The binder covers a mostly helical surface of the transcriptional repressor SdpR from Pirellulaceae, where leucines lie among polar and charged side chains.

Target sequence: MPPTSKSNDIFSAIAEPNRRGLVSLLARLGPMTVGAIVESTELSQPSVSKHLSVLFEVGVVSVDRQGKHRIYKLEAAKLKAVYDWSKSFESLWDHQLARIKTKAESRAFEARKNN

Starting nanobody, numbered sequentially: QVQLVESGGGLVQAGGSLRLSCAASGFTFSRYAMAWYRQAPGKEREWVAAILKSGGESRYADSVKGRFTISRDNAKNTVYLQMNSLKPEDTAVYYCNVLPFTGNINDFPYWGQGTQVTVSA

Predicted structure:
Amino acid sequence: MPPTSKSNDIFSAIAEPNRRGLVSLLARLGPMTVGAIVESTELSQPSVSKHLSVLFEVGVVSVDRQGKHRIYKLEAAKLKAVYDWSKSFESLWDHQLARIKTKAESRAFEARKNN
Amino acid sequence: QVQLVESGGGLVQAGGSLRLSCAASGFTFSRYAMAWYRQAPGKEREWVAAILKSGGESRYADSVKGRFTISRDNAKNTVYLQMNSLKPEDTAVYYCNVLPFTGNINDFPYWGQGTQVTVSA
Repeated sequence: MPPTSKSNDIFSAIAEPNRRGLVSLLARLGPMTVGAIVESTELSQPSVSKHLSVLFEVGVVSVDRQGKHRIYKLEAAKLKAVYDWSKSFESLWDHQLARIKTKAESRAFEARKNN
Repeated sequence: QVQLVESGGGLVQAGGSLRLSCAASGFTFSRYAMAWYRQAPGKEREWVAAILKSGGESRYADSVKGRFTISRDNAKNTVYLQMNSLKPEDTAVYYCNVLPFTGNINDFPYWGQGTQVTVSA
């Protein structure tokens, strides 16, 4: 039985390191056939095809037919959900940095005054 | 151990040409896609061109398309970069390395000294 899971869940699709590698490859090199992808990695063709299928199911990659060849390309807009999720923690990063900066500036002001 | 030795750089006037070479050893060269990178002073290292492991397909950064040609000779463990119509903006230290599958260049942490290319106006 196939697993009943979040087949449209982008976080699940990119959790696997090789799938993140495929995304990065397509972002840098542009659209590629399965053969070109295999030429760019140590992954087997069955493994590449399986990973592309997972990425295709969630829409992170698309496929275009040009003659007899299937050409995969990155649909980078679909990654925005990951960006939006990560960005939601931005205030935690900025709050921590702002607190450190304010403390350093207060100490510098006091040191300057004592000179 | 792993070595990457870049050569062929120099000083050239704008519009000129240079051919860079990179000799690789200490790993199975033919199993990797290879790339050229460059780094100008005060800037981050940037990807320039890539060639797949069989040598049958190449890709280029937009800034060099039509002017640069990457090639490889797997029998000599060597990757080349033919640079034509050089511009002052091409001034940088040029490095070869593997094209990292993960996008993380630190996955293959072996770098050569690079070769300096200087293009005068």

One target helix presents N18, G21, L22, S24, L25, R28 and L29. A loop with P31 and M32 leads to a helix bearing A36, V38, E39 and S40, then a loop with T41, E42 and L43.

All structures and outcomes here are model predictions, and experiments might show something different. Each variant swaps nanobody residues in the template, the best design so far.

## Variant 1

Problem: With Y32K in CDR1, would you expect a stronger or weaker binder?

Solution: Neither; predicted binding is comparable. The tyrosine grazes target E42, whereas lysine forms a salt bridge with it, and binder F101 gains a backbone hydrogen bond to target R28. The cost of pulling charges out of water may offset these gains. The template stays.

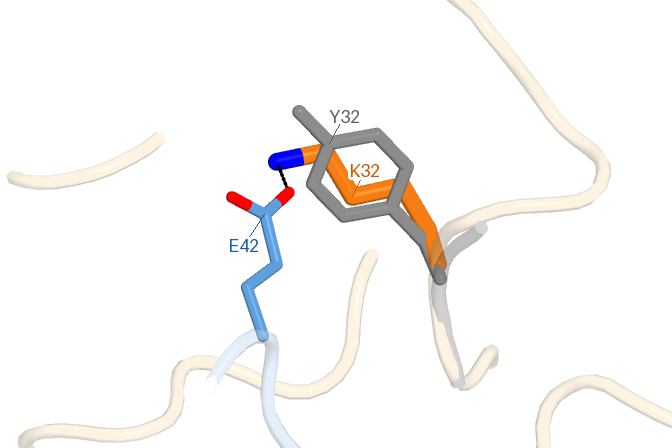
Y32K beside target E42, with the old side chain gray, the new one orange and the target blue. Here and below, any dashes link polar atoms that lie close in one sampled model; some don't hold up in repeat predictions, and the text doesn't count them.

## Variant 2

Problem: Would R59I/G103L be preferred over the template for engaging the target?

Solution: No, the template is predicted to bind far better. In CDR2, R59 hydrogen-bonds to the backbone of target L29 and P31 and rests against L29; in CDR3, G103 skims target S24 and R28. Isoleucine's side chain cannot make those bonds, but the variant has no reliable placement, and either swap could be responsible.

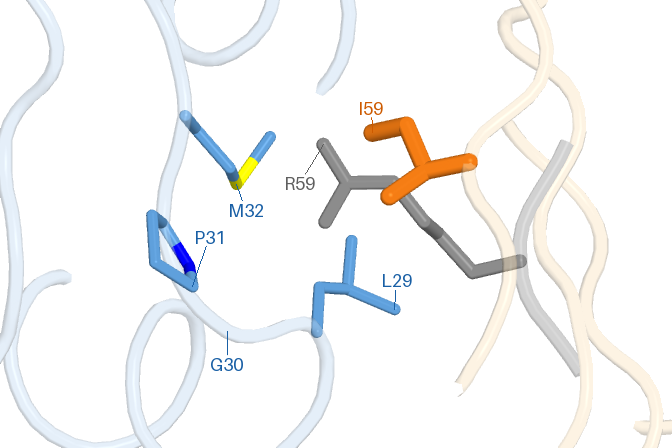
R59I near target L29, P31 and M32.

## Variant 3

Problem: What happens to binding if we go with K53S/R59K in CDR2?

Solution: It is predicted to get much weaker, with no dependable pose. K53 lies against target E39, shares a backbone hydrogen bond with it, and bonds to the backbone of V38 and T41. Serine is probably too short for that reach, while lysine at 59 keeps the charge but lacks arginine's forked tip.

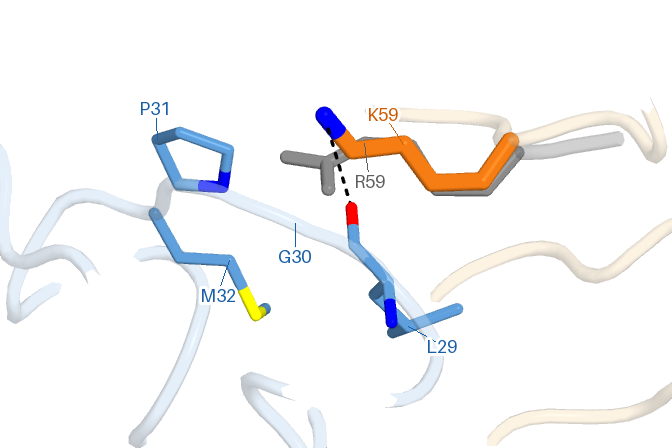
R59K near target L29, P31 and M32.

## Variant 4

Problem: Would you call I105V in CDR3 a stronger or weaker binder?

Solution: Neither, in the model. Neither side chain touches the target consistently, so trimming one carbon probably matters little. The template keeps isoleucine.

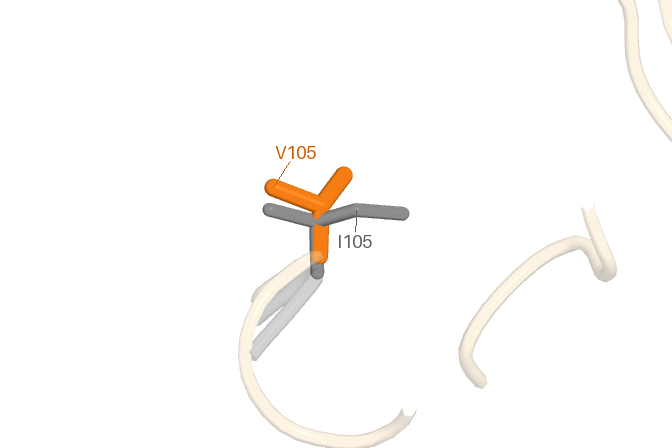
I105V, with no target residue close enough to draw.

## Variant 5

Problem: Would L52H/F101N be preferred over the template?

Solution: No, its predicted binding is far worse. In CDR2, L52 sits against target A36, E39 and S40; in CDR3, F101 nestles among target N18, G21, L22, L25, T41 and L43. Making both more polar plausibly sacrifices hydrophobic burial, though no trustworthy pose emerges to show this.

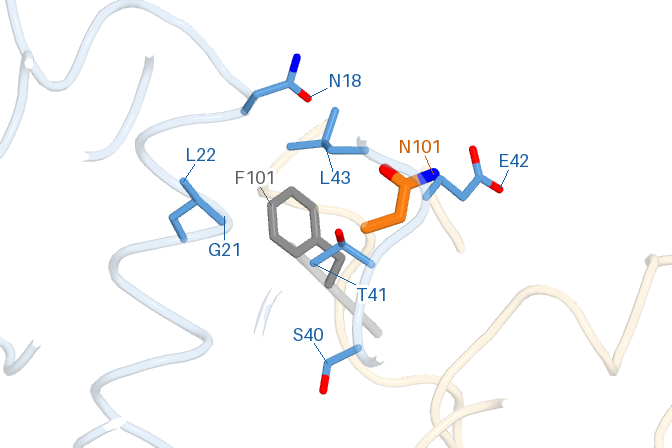
F101N among target N18, G21, L22, T41 and L43.

## Variant 6

Problem: What happens to binding with G103Y?

Solution: Nothing really; the prediction is roughly unchanged. Glycine brushes target S24 and R28, and tyrosine brushes only S24, while binder Y32 settles against target E42. The ring apparently finds little to grip, and the template keeps glycine.

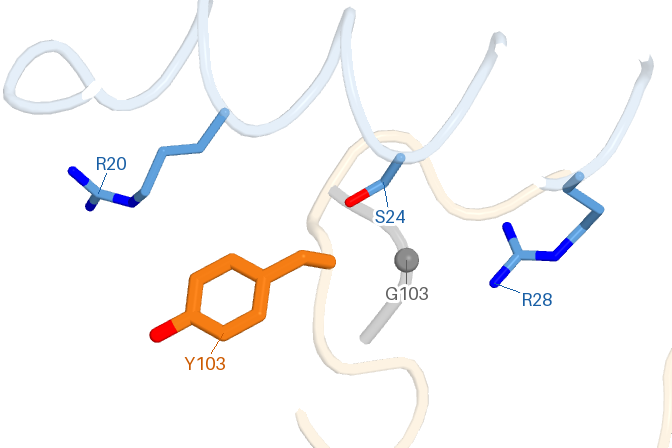
G103Y near target R20, S24 and R28.

## Variant 7

Problem: If R59N is made, do you expect a stronger or weaker binder?

Solution: Weaker, the model says, and its pose is uncertain. Asparagine can donate hydrogen bonds but is probably too short to reach the backbone of target L29 and P31. This single swap shows that the arginine matters in the prediction.

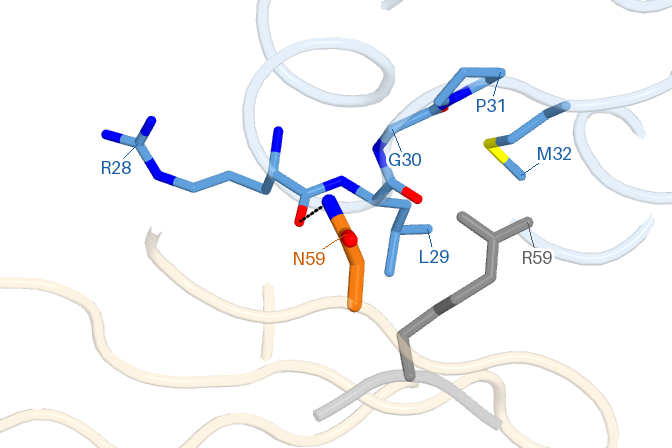
R59N near target L29, P31 and M32.

## Variant 8

Problem: Would Y32R/L52F be preferred over the template?

Solution: Yes, it is predicted to bind better and becomes the template. Where tyrosine hardly meets target E42, arginine lies against it in a salt bridge. F52 keeps leucine's contacts with target A36, E39 and S40 and extends to hydrophobic L29 and M32.

Binder A33 now meets target S40, and binder F101 gains a backbone bond to target R28. Binder R59 loses its bond to target P31, and binder L99 eases off target L29. Since a salt bridge brings no gain with Y32K, the larger ring may matter more, but neither swap is tested alone.

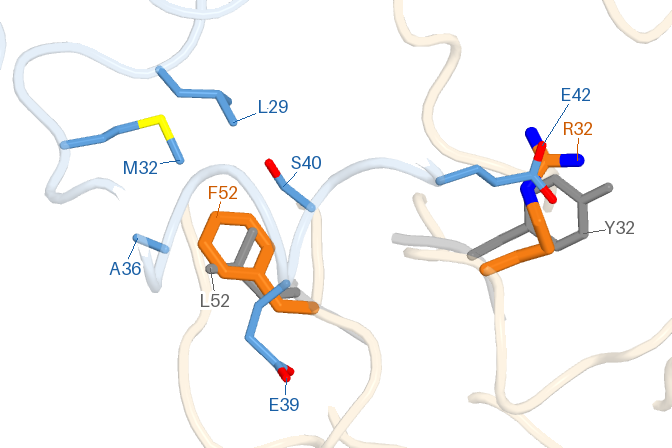
Y32R and L52F with target L29, M32, A36, E39, S40 and E42.

## Variant 9

Problem: What happens to binding with S58G in CDR2?

Solution: Predicted binding falls sharply, and the binder cannot be placed reliably. S58 has no lasting target contact, so contacts do not explain this. Glycine may loosen the backbone beside binder R59.

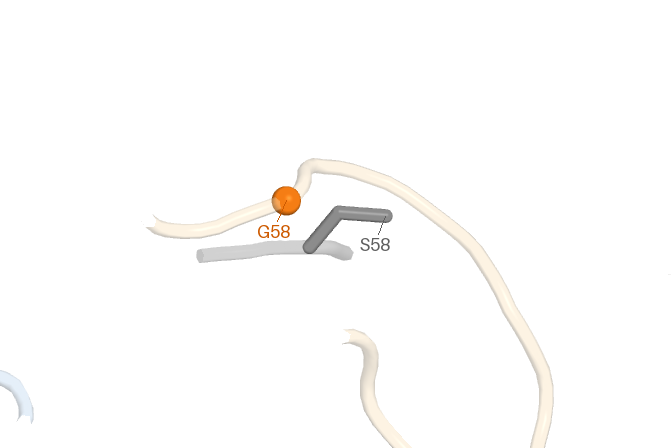
S58G, with no target residue close enough to draw.

## Variant 10

Problem: Would you call S54D/R59K in CDR2 stronger or weaker?

Solution: Much weaker in the model, with no settled pose. S54 hydrogen-bonds to target E39 through both backbone and side chain, and aspartate may repel that glutamate. Lysine may also miss arginine's bond to the target L29 backbone; the two effects cannot be separated.

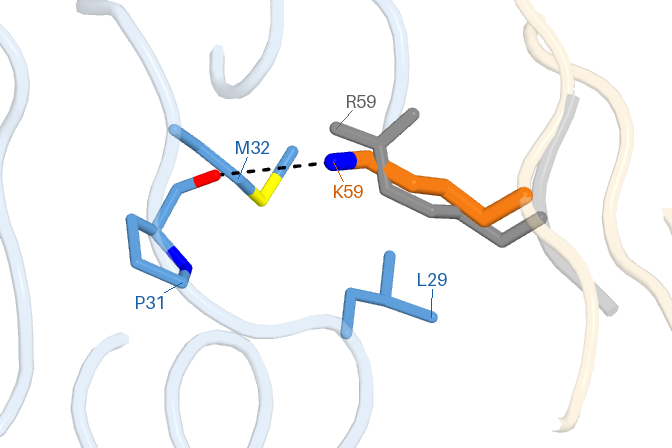
R59K beside target L29, P31 and M32.

## Variant 11

Problem: Would K53Q be preferred over the template?

Solution: No, the template is predicted to bind far better, and the variant's placement is doubtful. Lysine reaches the backbone of target V38 and T41 at a helix end, where exposed carbonyls welcome positive charge. Shorter, neutral glutamine probably cannot substitute, nor presumably can the earlier serine.

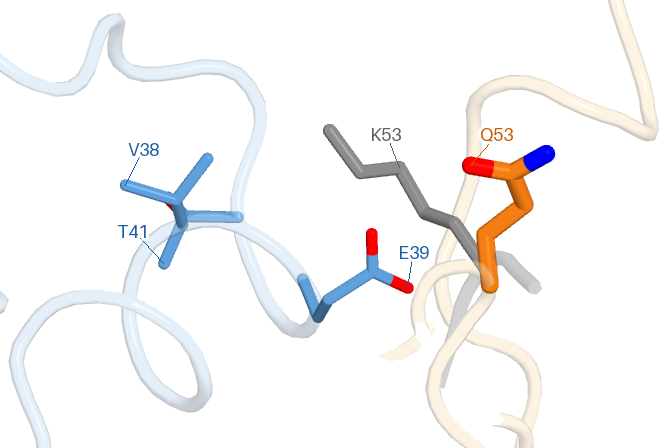
K53Q, laid onto the earlier design's pose, near target V38, E39 and T41.

## Variant 12

Problem: What happens to binding if we go with R32Q/S54D?

Solution: It is predicted to weaken greatly. Glutamine still touches target E42, but a hydrogen bond replaces the salt bridge. Aspartate gives up serine's bonds and puts negative charge beside target E39. Binder R59 regains its bond to target P31, while binder F101 loses its bond to target R28. Both swaps plausibly suit this acidic edge poorly.

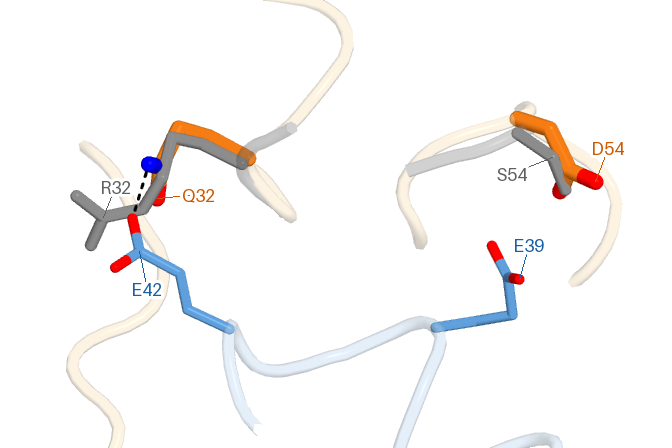
R32Q and S54D beside target E42 and E39.

## Variant 13

Problem: With L99K in CDR3, would you expect a stronger or weaker binder?

Solution: Much weaker, by prediction, and without a credible pose. L99 only lightly touches target L25, R28, L29 and S40, yet lysine would put a charge among leucines and near an arginine, which is probably costly.

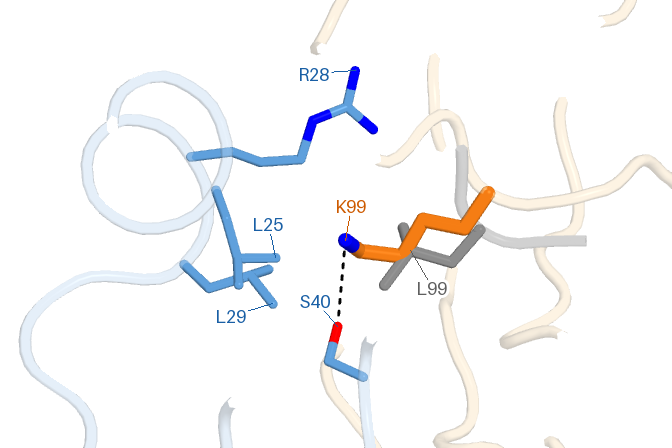
L99K near target L25, R28, L29 and S40.

## Variant 14

Problem: Would F101L be preferred over the template?

Solution: Yes, predicted binding improves, and it becomes the template. Leucine keeps phenylalanine's contacts with target N18, G21, L22 and T41 and the backbone bond to R28, while exchanging L43 for L25. A branched hydrophobic side chain may fit here better than a flat ring.

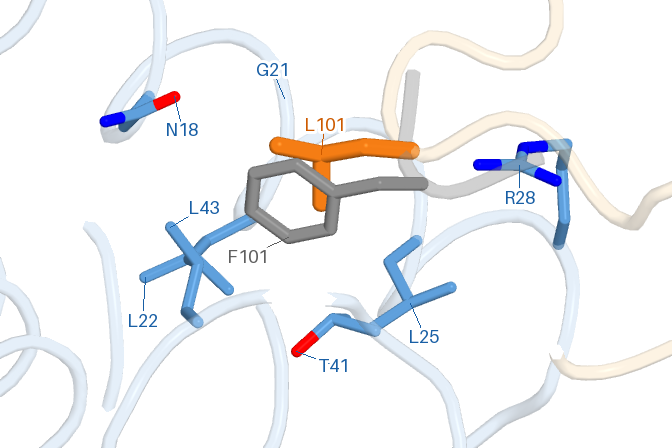
F101L among target N18, G21, L22, L25, R28, T41 and L43.

## Variant 15

Problem: What happens to binding with L99S/L101G?

Solution: It drops steeply in the model, and the binder adopts a different pose. Serine meets target L29, which L99 only grazes, but glycine retains none of L101's steady contacts. Removing both leucines probably strips CDR3 of its hydrophobic hold.

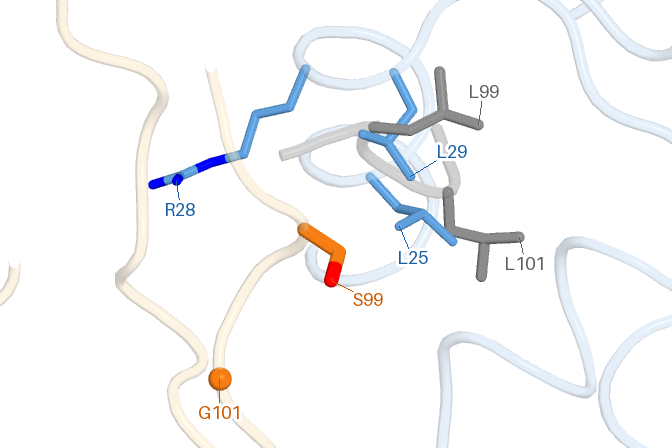
L99S and L101G, with the old binder laid onto the new pose, near target L25, R28 and L29.

## Variant 16

Problem: Would you call L99E/G103N stronger or weaker?

Solution: Much weaker, as predicted. Glutamate presses against target L25 and L29 more than leucine does and forms a salt bridge with R28; asparagine only skims S24. Binder W47 gains contact with target R28, but binder L101 loses its backbone bond there. Burying charge among leucines may cost more than the bridge returns, though G103N could contribute.

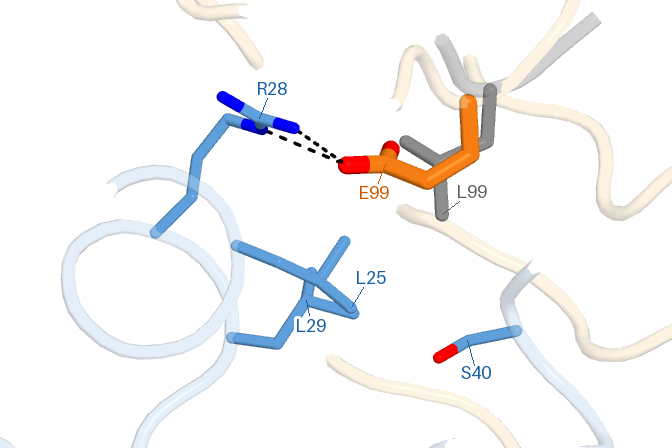
L99E near target L25, R28, L29 and S40.

## Variant 17

Problem: Would L99W/G103Q be preferred over the template?

Solution: No, the template is predicted to bind far better. Light touches become firmer, with tryptophan on target L29 and glutamine on target R28. Binder K53 gains contact with target V38, and binder L101 with target E42 and L43. However, binder W47, F52 and R59 each lose an interaction with target L29, suggesting that the added bulk displaces them.

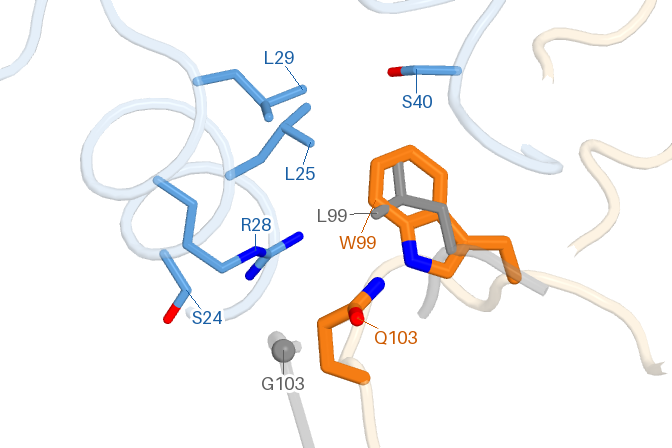
L99W and G103Q near target S24, L25, R28, L29 and S40.

## What the target wants

The best design carries Y32R/L52F/F101L. It is predicted to bind far better than the start, with moderate confidence in the modelled interface.

Final sequence: QVQLVESGGGLVQAGGSLRLSCAASGFTFSRRAMAWYRQAPGKEREWVAAIFKSGGESRYADSVKGRFTISRDNAKNTVYLQMNSLKPEDTAVYYCNVLPLTGNINDFPYWGQGTQVTVSA

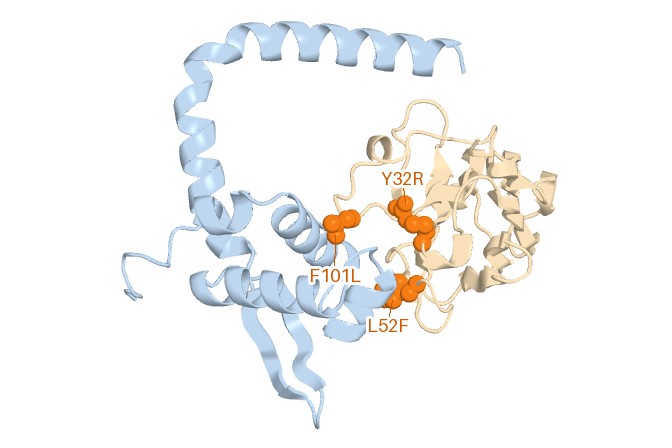
The final complex, target pale blue and binder pale orange, with the changed side chains as orange spheres.

The predictions favor hydrophobic cover for the target's leucines: binder L101 against L22 and L25, and binder F52 and framework W47 against L29. Leucine remains the choice at binder position 99, where every variant with a charged, small polar or bulky replacement fares poorly, though most include another swap.

They also favor long, positive side chains that reach the target backbone: binder K53 for V38 and T41, and binder R59 for L29. Along the target's acidic edge, binder S54 offers E39 a neutral hydrogen-bond donor, and binder R32 pairs with E42. The backbone of binder P100, L101 and T102 adds bonds to target R28 or S24.

The predictions argue against negative charge beside target E39, shortening binder K53 or R59, and glycine at binder position 58. A new salt bridge does not by itself guarantee better predicted binding.